The target is a Knr4/Smi1-like domain-containing protein from Burkholderiaceae, possibly a single domain of a longer chain.

Target sequence: MLDKLTQLGAAPIDLPLKMKTQLLADLEAEVGPFPDDYRNLLLHFGGDIEFTSFIKFRTDEPSPWAAEDGTDALEILYGLVSKYGLSMFQMFETYKGRIPAGWIPIGEAPGGNQICLRIDASDGSQSVGFWDHESEVGPGLMPSGGGLTKIASSLGDFVSRLTREDPPENTPRAVKVDLQF

The starting design is a 65-residue minibinder: MKVTLEFEGELTEEEYEQLEDVEYKIIKKLQELRKDYDGDKKEIKKLEEILAIVRQILKANYEKQ

Here is the predicted structure of the unmutated complex.
Amino acid sequence: MLDKLTQLGAAPIDLPLKMKTQLLADLEAEVGPFPDDYRNLLLHFGGDIEFTSFIKFRTDEPSPWAAEDGTDALEILYGLVSKYGLSMFQMFETYKGRIPAGWIPIGEAPGGNQICLRIDASDGSQSVGFWDHESEVGPGLMPSGGGLTKIASSLGDFVSRLTREDPPENTPRAVKVDLQF
Amino acid sequence: MKVTLEFEGELTEEEYEQLEDVEYKIIKKLQELRKDYDGDKKEIKKLEEILAIVRQILKANYEKQ
């Protein structure tokens, strides 16, 4: 799992193991215990898990956002710290009460959709799901299936599905970006 | 905030870094807008479209830096 992410361009941040261990302990105190493989992933990278190319993956169930070839895309996996304000702490708080209980956001797909990990199964099983942010029906309300579609049966299985996608051949040669907030 | 960036052809190192800063600011703004269920959906959609273009350009130019 770690080697696959490294091959796709992810790199660990320069943060002491003692600090990462404390941040992880604080996170698990807030969220609940994580599976060993996810804990190891967070300790290895520490921060934002980003890629050098577009990343796509196949899912067990088609998401509402899937491309014509049936794949979804991955933008980032969250870490213990983030230069963007997208740490596990912040993303858990942002989506608490919106993503179904027992699931946590671990990464982002295009459009603000969330890649989620189920951590509360009584048999210790995992599941990785795609959360459709447009499925929300209102405060305190839950859409059918909680807005989740199944990606994979484990984090390891999910990571094994990640592949590079070539950049579009018609990337703009001239760009004007005009942003007003 | 107003940010105007213009690029033609392959990005220089400085232009690439400027575009990375634009990506960062868009991500930060989107995170702010998404904190609430009822955030400004029109602004979110506009920023997501811009972010997609910015990311496309950055990834196409990564190997050239």

The site includes a strand near the target's C-terminus, A174 to F181, which pairs with the binder's strand 1. The binder's two helices cover a neighbouring surface that includes target F54, E75, Y84, E108 and the loop from E136 to P139. All structures and binding effects here are computed, and none has been measured. Each step modifies the reference, the best design so far, and substitutions always refer to the binder.

## Step 1: V3I, Y24H, I50K

V3, in strand 1, pairs with the backbone of target L179. Y24, in helix 1, rests against target Y84, and I50, in helix 2, against target L179. The predicted effect is neutral, and the starting design remains the reference.

I3 reaches target F181, while H24 and K50 keep the old contacts and hydrogen bond to the backbone of target K83 and D178, respectively. These additions bring no apparent benefit.

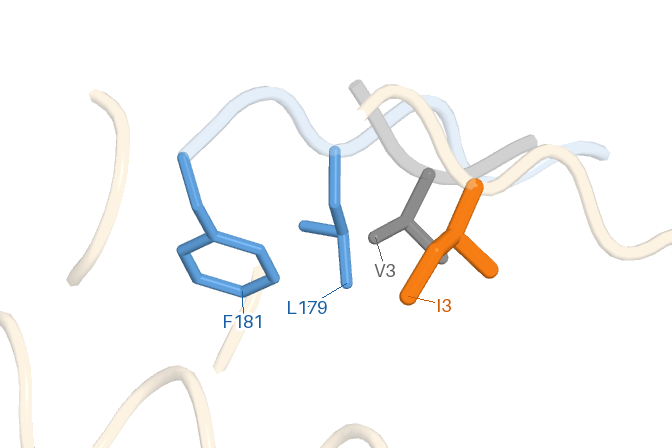
V3I near target L179 and F181, with the old side chain in gray, the new one in orange and target residues in blue. The close-ups each come from a single predicted structure, whose polar contacts are dashed; the text goes by what most predictions agree on, which may be fewer bonds.

## Step 2: V3I, I50K

The same two residues beside target L179 change, with Y24 retained. The variant again ties in silico and is set aside.

I3 touches target L179 and F181, and K50 repeats its hydrogen bond. Comparison with step 1 suggests that tyrosine and histidine serve similarly at position 24.

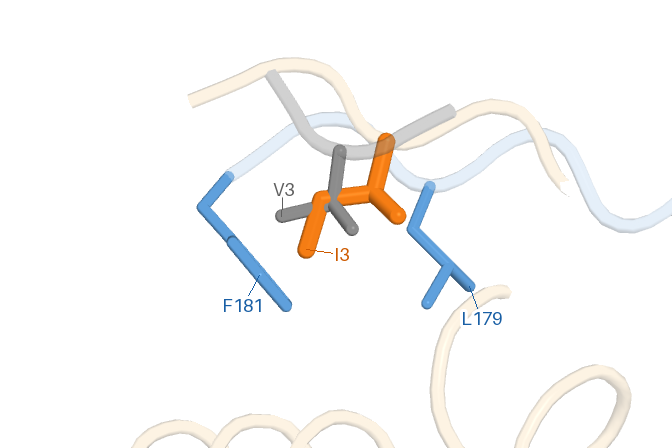
V3I beside target L179 and F181.

## Step 3: I26W, R34Y, K46T

In helix 1, I26 contacts target L179, while R34 forms a salt bridge with target E108 and hydrogen bonds with target R98 and G111. K46, in helix 2, has no consistent partner. The variant underperforms severely in silico and is discarded.

No reliable binding arrangement emerges. Losing the salt bridge and crowding position 26 are both plausible causes.

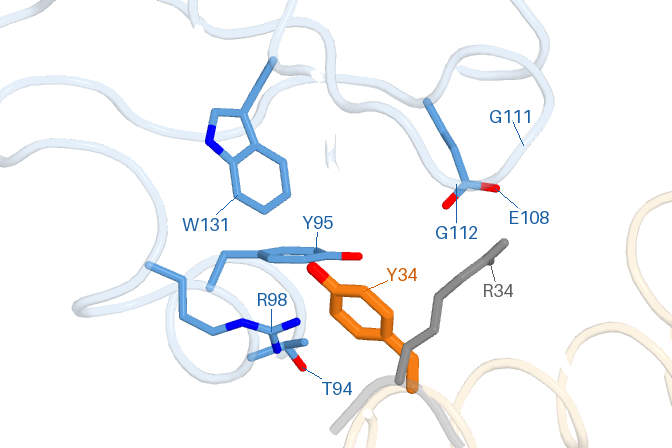
R34Y, overlaid on the earlier design's pose, near target R98, E108 and G111.

## Step 4: E6Y, E8Q, R55W

In strand 1, E6 lies against target K176, and E8 grazes target R173 and A174. R55, in helix 2, forms a salt bridge with target E75. This design comes out far behind in the prediction and is dropped.

Its placement is uncertain. All three substitutions remove a charge near an oppositely charged target residue, which may cost electrostatic attraction.

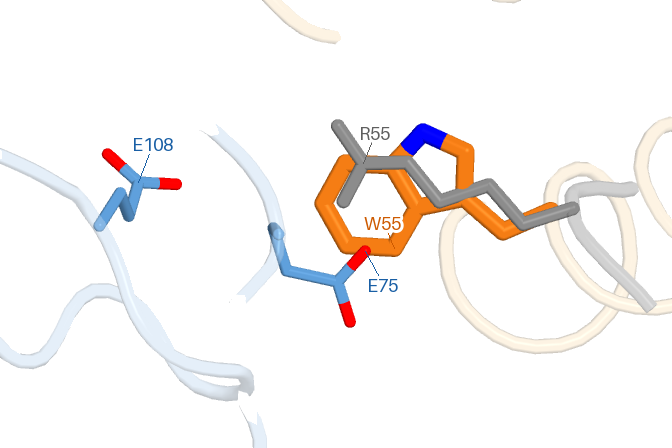
R55W with target E75 and E108.

## Step 5: K29R, R34D, Y37M

K29, in helix 1, touches target F181, and R34 pairs with target E108. Y37, in the loop between the helices, lies along target E136, G138 and P139 and hydrogen bonds to the G138 backbone. Predicted binding is much weaker, so the reference stands.

The model cannot settle on a complex. Aspartate could repel target E108, and methionine lacks tyrosine's ring and hydroxyl.

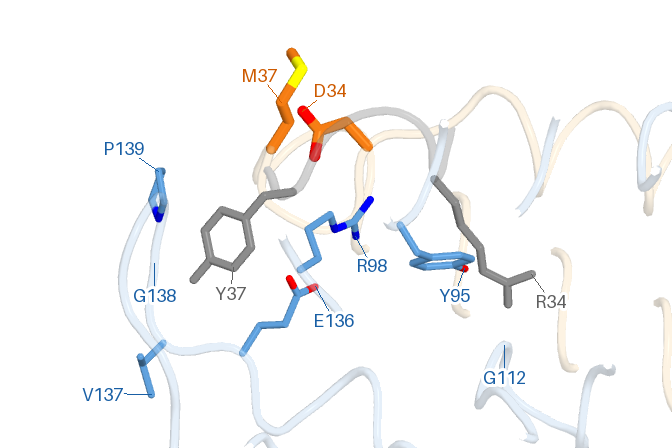
Y37M and R34D, overlaid on the earlier design's pose, near target R98, E136, G138 and P139.

## Step 6: K2R, R55D

K2, in strand 1, contacts target Q180, and R55 pairs with target E75. The predicted effect is negative, and neither substitution is kept.

R2 gains a salt bridge with target D178, but D55 loses the one with target E75 and touches target F54 instead. Together with step 4, this suggests that the acidic surface prefers a positive residue at 55.

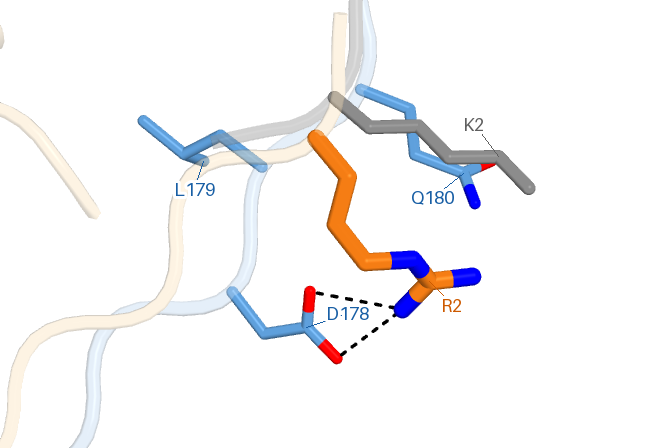
K2R with target D178, L179 and Q180.

## Step 7: K28F, R34E, E48T

K28, in helix 1, leans on target Y84, and R34 pairs with target E108. E48, in helix 2, touches target G111 and sits near the like-charged target E108. The variant falls far behind in the prediction and is rejected.

There is no dependable model of its contacts. Charge reversal at 34 is a reasonable suspect, although the other substitutions may contribute.

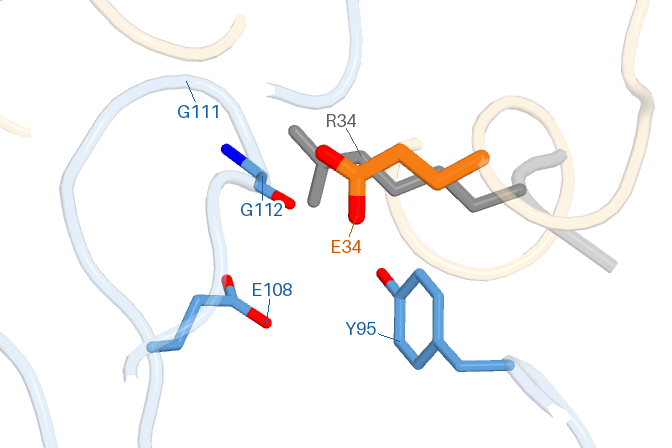
R34E near target Y95, E108 and G111.

## Step 8: M1G, L5V, K28V

M1 and L5 form backbone hydrogen bonds with target F181 and V177, respectively, and K28 touches target Y84. The variant outperforms the reference in silico and replaces it.

All these contacts persist with smaller residues, so they do not explain the gain. Valine's preference for strands might help at position 5.

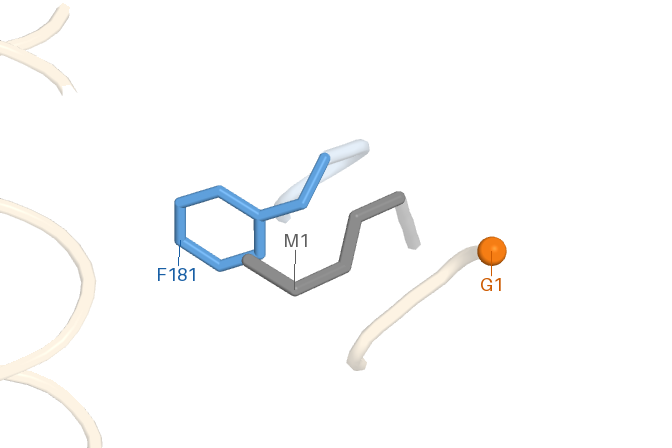
M1G beside target F181.

## Step 9: V3I, K42E, K45R

V3 pairs with target L179 and, in this reference, also touches target F181. K42 and K45, in helix 2, have no lasting target contacts. Predicted binding is essentially unchanged, and the reference stays.

I3 adds a backbone hydrogen bond with target D178 while binder V5 loses its bond with target V177, perhaps an even trade. E42 and R45 find no steady partners.

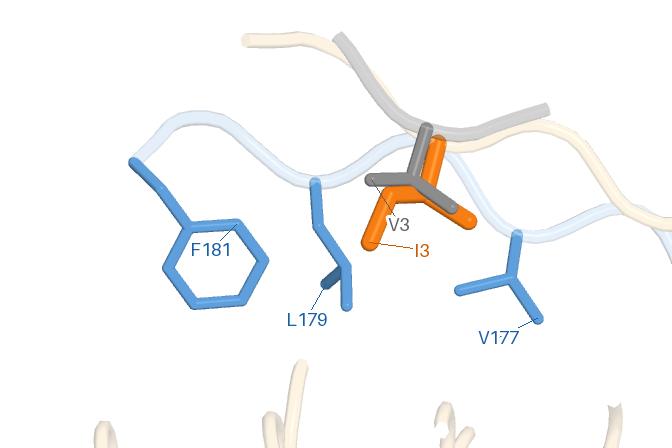
V3I with target V177, L179 and F181.

## Step 10: V3I, I50A, I53E

V3 meets target L179 and F181. In helix 2, I50 now contacts target V177, and I53 brushes target V175. The design comes out level in the prediction and is not adopted.

I3 keeps the F181 contact but loses the backbone bond, A50 scarcely reaches target V177, and E53 meets target P172. A large hydrophobic side chain appears dispensable at 50, consistent with the earlier lysine variants.

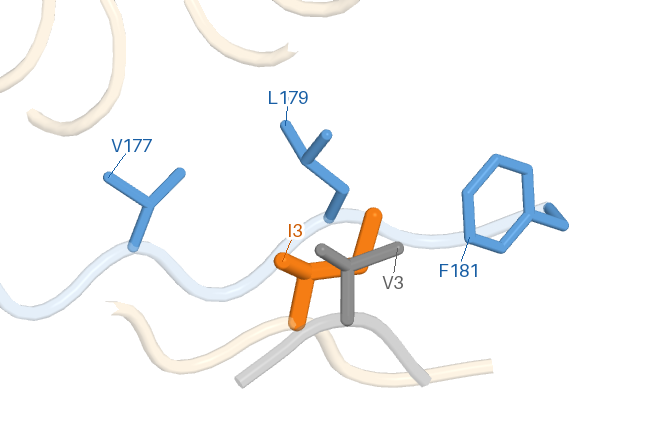
V3I near target V177, L179 and F181.

## Step 11: V3I, A52I, A60V

V3 again starts beside target L179 and F181. In helix 2, A52 has no regular partner, and A60 touches target P167 and T171. The variant is predicted to bind more tightly and becomes the reference.

I3 keeps valine's contacts, I52 reaches target P110, and V60 adds target F54. Elsewhere, binder K45 gains a salt bridge with target E134, and R55 loses its bridge with target E75. Since earlier designs containing V3I only tied, added nonpolar contact along helix 2 is the likelier explanation, though neither substitution there is tested alone.

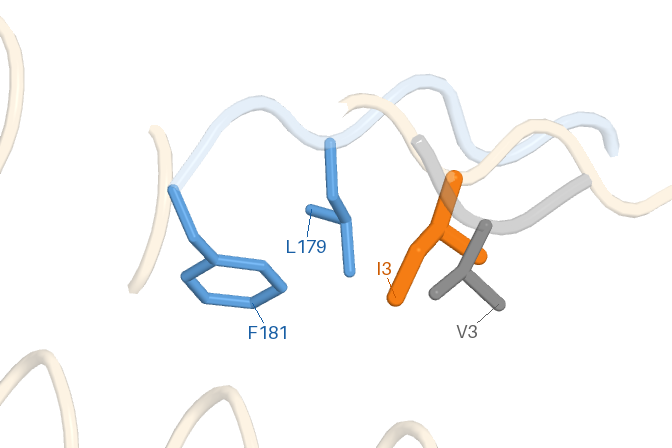
V3I next to target L179 and F181.

## Step 12: E23D, Y37W, E48Q

E23, in helix 1, sits near the like-charged target E50, and Y37 lies along the target loop around G138. E48 now hydrogen bonds to target H133, close to target G111 and E134. The predicted effect is strongly negative, so the reference holds.

The binder cannot be placed with confidence. Tryptophan may fit the loop poorly, and glutamine may be an inferior partner for target H133.

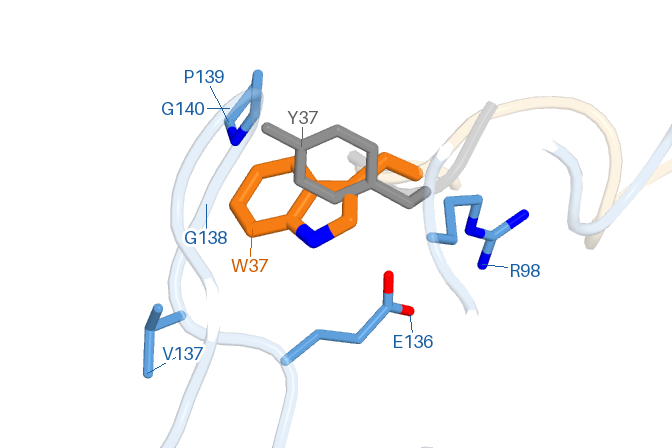
Y37W near target E136, G138 and P139.

## Step 13: K29N, E48P, Y62L

K29 only grazes target F181, E48 bonds with target H133, and Y62, in helix 2, rests on target T52. The design underperforms by a wide margin in silico and is discarded.

No trustworthy complex results. Proline cannot donate a backbone hydrogen bond and may distort helix 2, although the poor threonine and glutamine variants hint that glutamate itself matters.

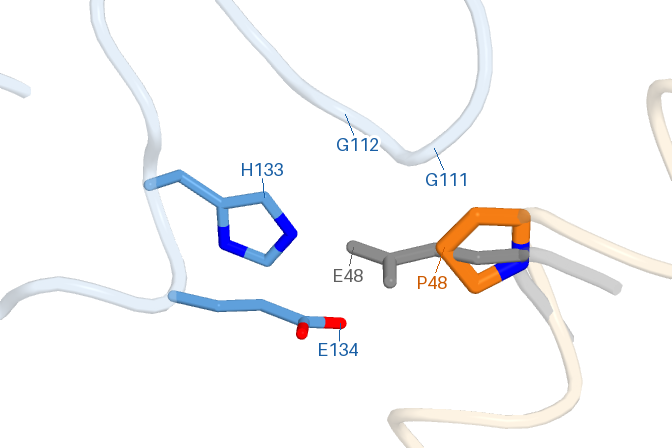
E48P, overlaid on the earlier design's pose, near target G111, H133 and E134.

## Step 14: Y24Q, K29L, R34Q

Y24 contacts target Y84, K29 skims target F181, and R34 bonds with target R98 and E108. This variant is predicted to bind far more weakly and is dropped.

Its orientation is unresolved. Neutral glutamine cannot form the salt bridge at 34, and losing the ring at 24 may add to the cost.

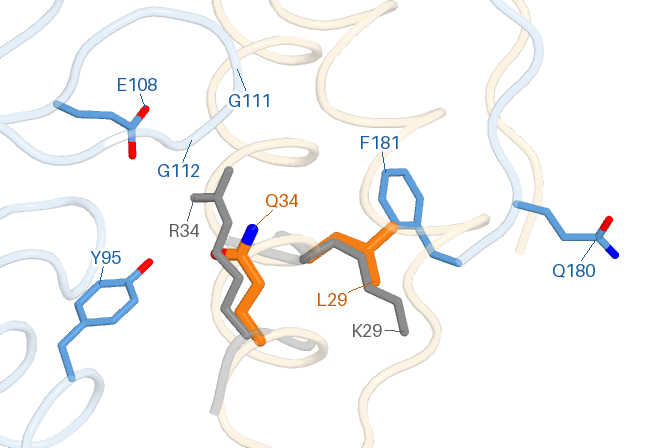
R34Q and K29L, overlaid on the earlier design's pose, near target E108, G111 and F181.

## Step 15: K25R, R34M, Y37S

K25, in helix 1, touches target F181, R34 pairs with target E108, and Y37 covers the target loop around G138. The variant comes out behind in the prediction, leaving the reference in place.

R25 retains its contact, but M34 only skims target T94, Y95 and R98, and S37 has no stable partner. The losses at 34 and 37 probably explain the decline, though a complex can still be modelled without them.

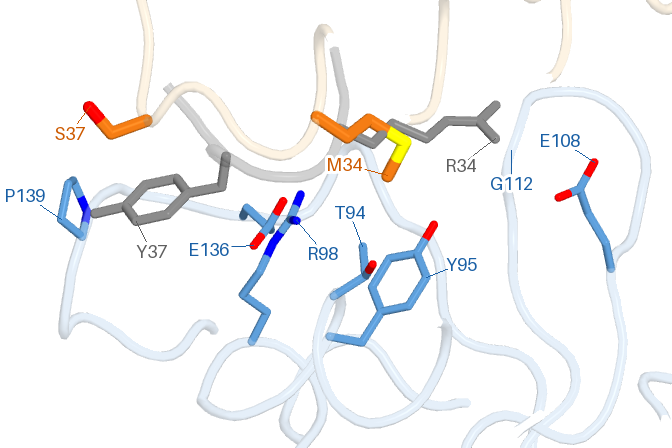
R34M and Y37S near target Y95, R98, E108 and P139.

## Step 16: I53E, Y62H

I53 lies against target V175, and Y62 against target T52. The predicted effect is negligible, and neither substitution is carried forward.

H62 preserves its contact, while E53 makes no steady one. As in step 10, position 53 seems tolerant of glutamate.

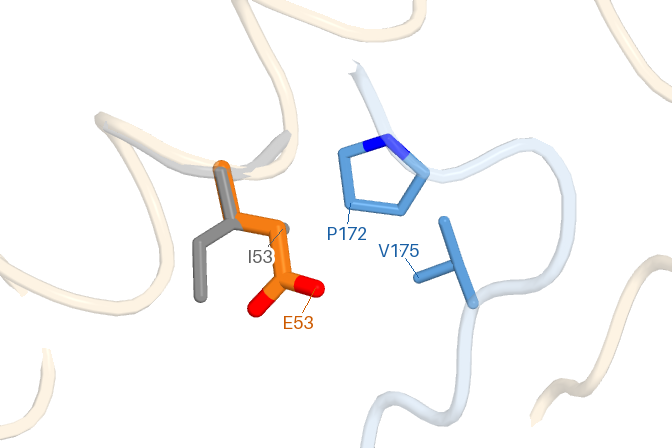
I53E near target P172 and V175.

## Step 17: T4E, E23K

T4, in strand 1, touches target K176 and hydrogen bonds to target D178. E23 faces the like-charged target E50. The variant comes out ahead in the prediction and becomes the reference.

K23 forms a salt bridge with target E50 and a hydrogen bond with target Y84. E4 loses threonine's bond and brings a negative charge near target D178. Turning repulsion into attraction at 23 is therefore the more plausible source of the gain, although the substitutions are not separated.

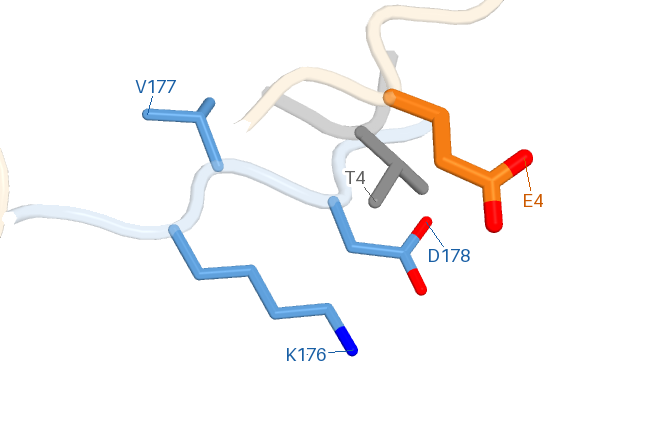
T4E with target K176, V177 and D178.

## The resulting design

The design from step 17 is the best overall: GKIEVEFEGELTEEEYEQLEDVKYKIIVKLQELRKDYDGDKKEIKKLEEILIIVRQILKVNYEKQ

It carries M1G, V3I, T4E, L5V, E23K, K28V, A52I and A60V. It far outperforms the starting design in silico, and its interface is predicted with confidence.

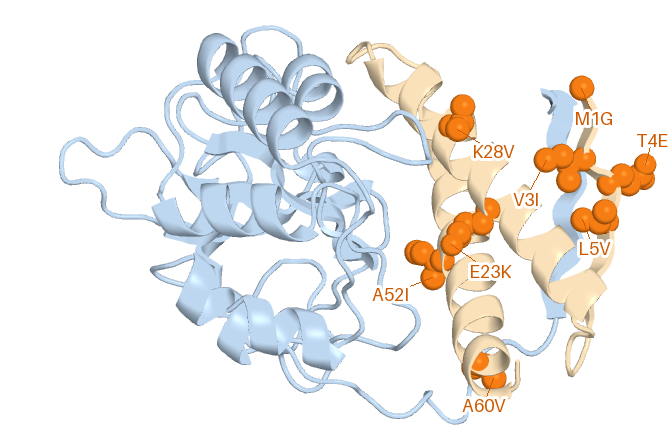
The final complex, with the target in pale blue, the binder in pale orange and side chains that differ from the start as orange spheres.

## What the target asks of a binder

The predictions favor a binder strand whose positions 1, 3, 5, 7 and 9 pair with the target backbone from F181 back to R173. They also favor branched nonpolar side chains at binder positions 52 and 60, against target P110 and F54. The target's acidic residues appear to suit positive partners: K23 for target E50, R34 for target E108, and R55 near target E75 and E108. Binder Y37 offers a ring and a hydrogen bond to the target loop at G138, while binder E48 bonds with target H133.

The predictions argue against replacing R34, Y37, E48 or R55, and especially against acidic residues at 34 or 55. Designs altering K29 also fare poorly, but each changes R34 or E48 too. Because substitutions come in groups, these assignments remain inferences. Binder positions 50 and 53 appear more forgiving, and an extra hydrogen bond or salt bridge does not by itself ensure tighter predicted binding.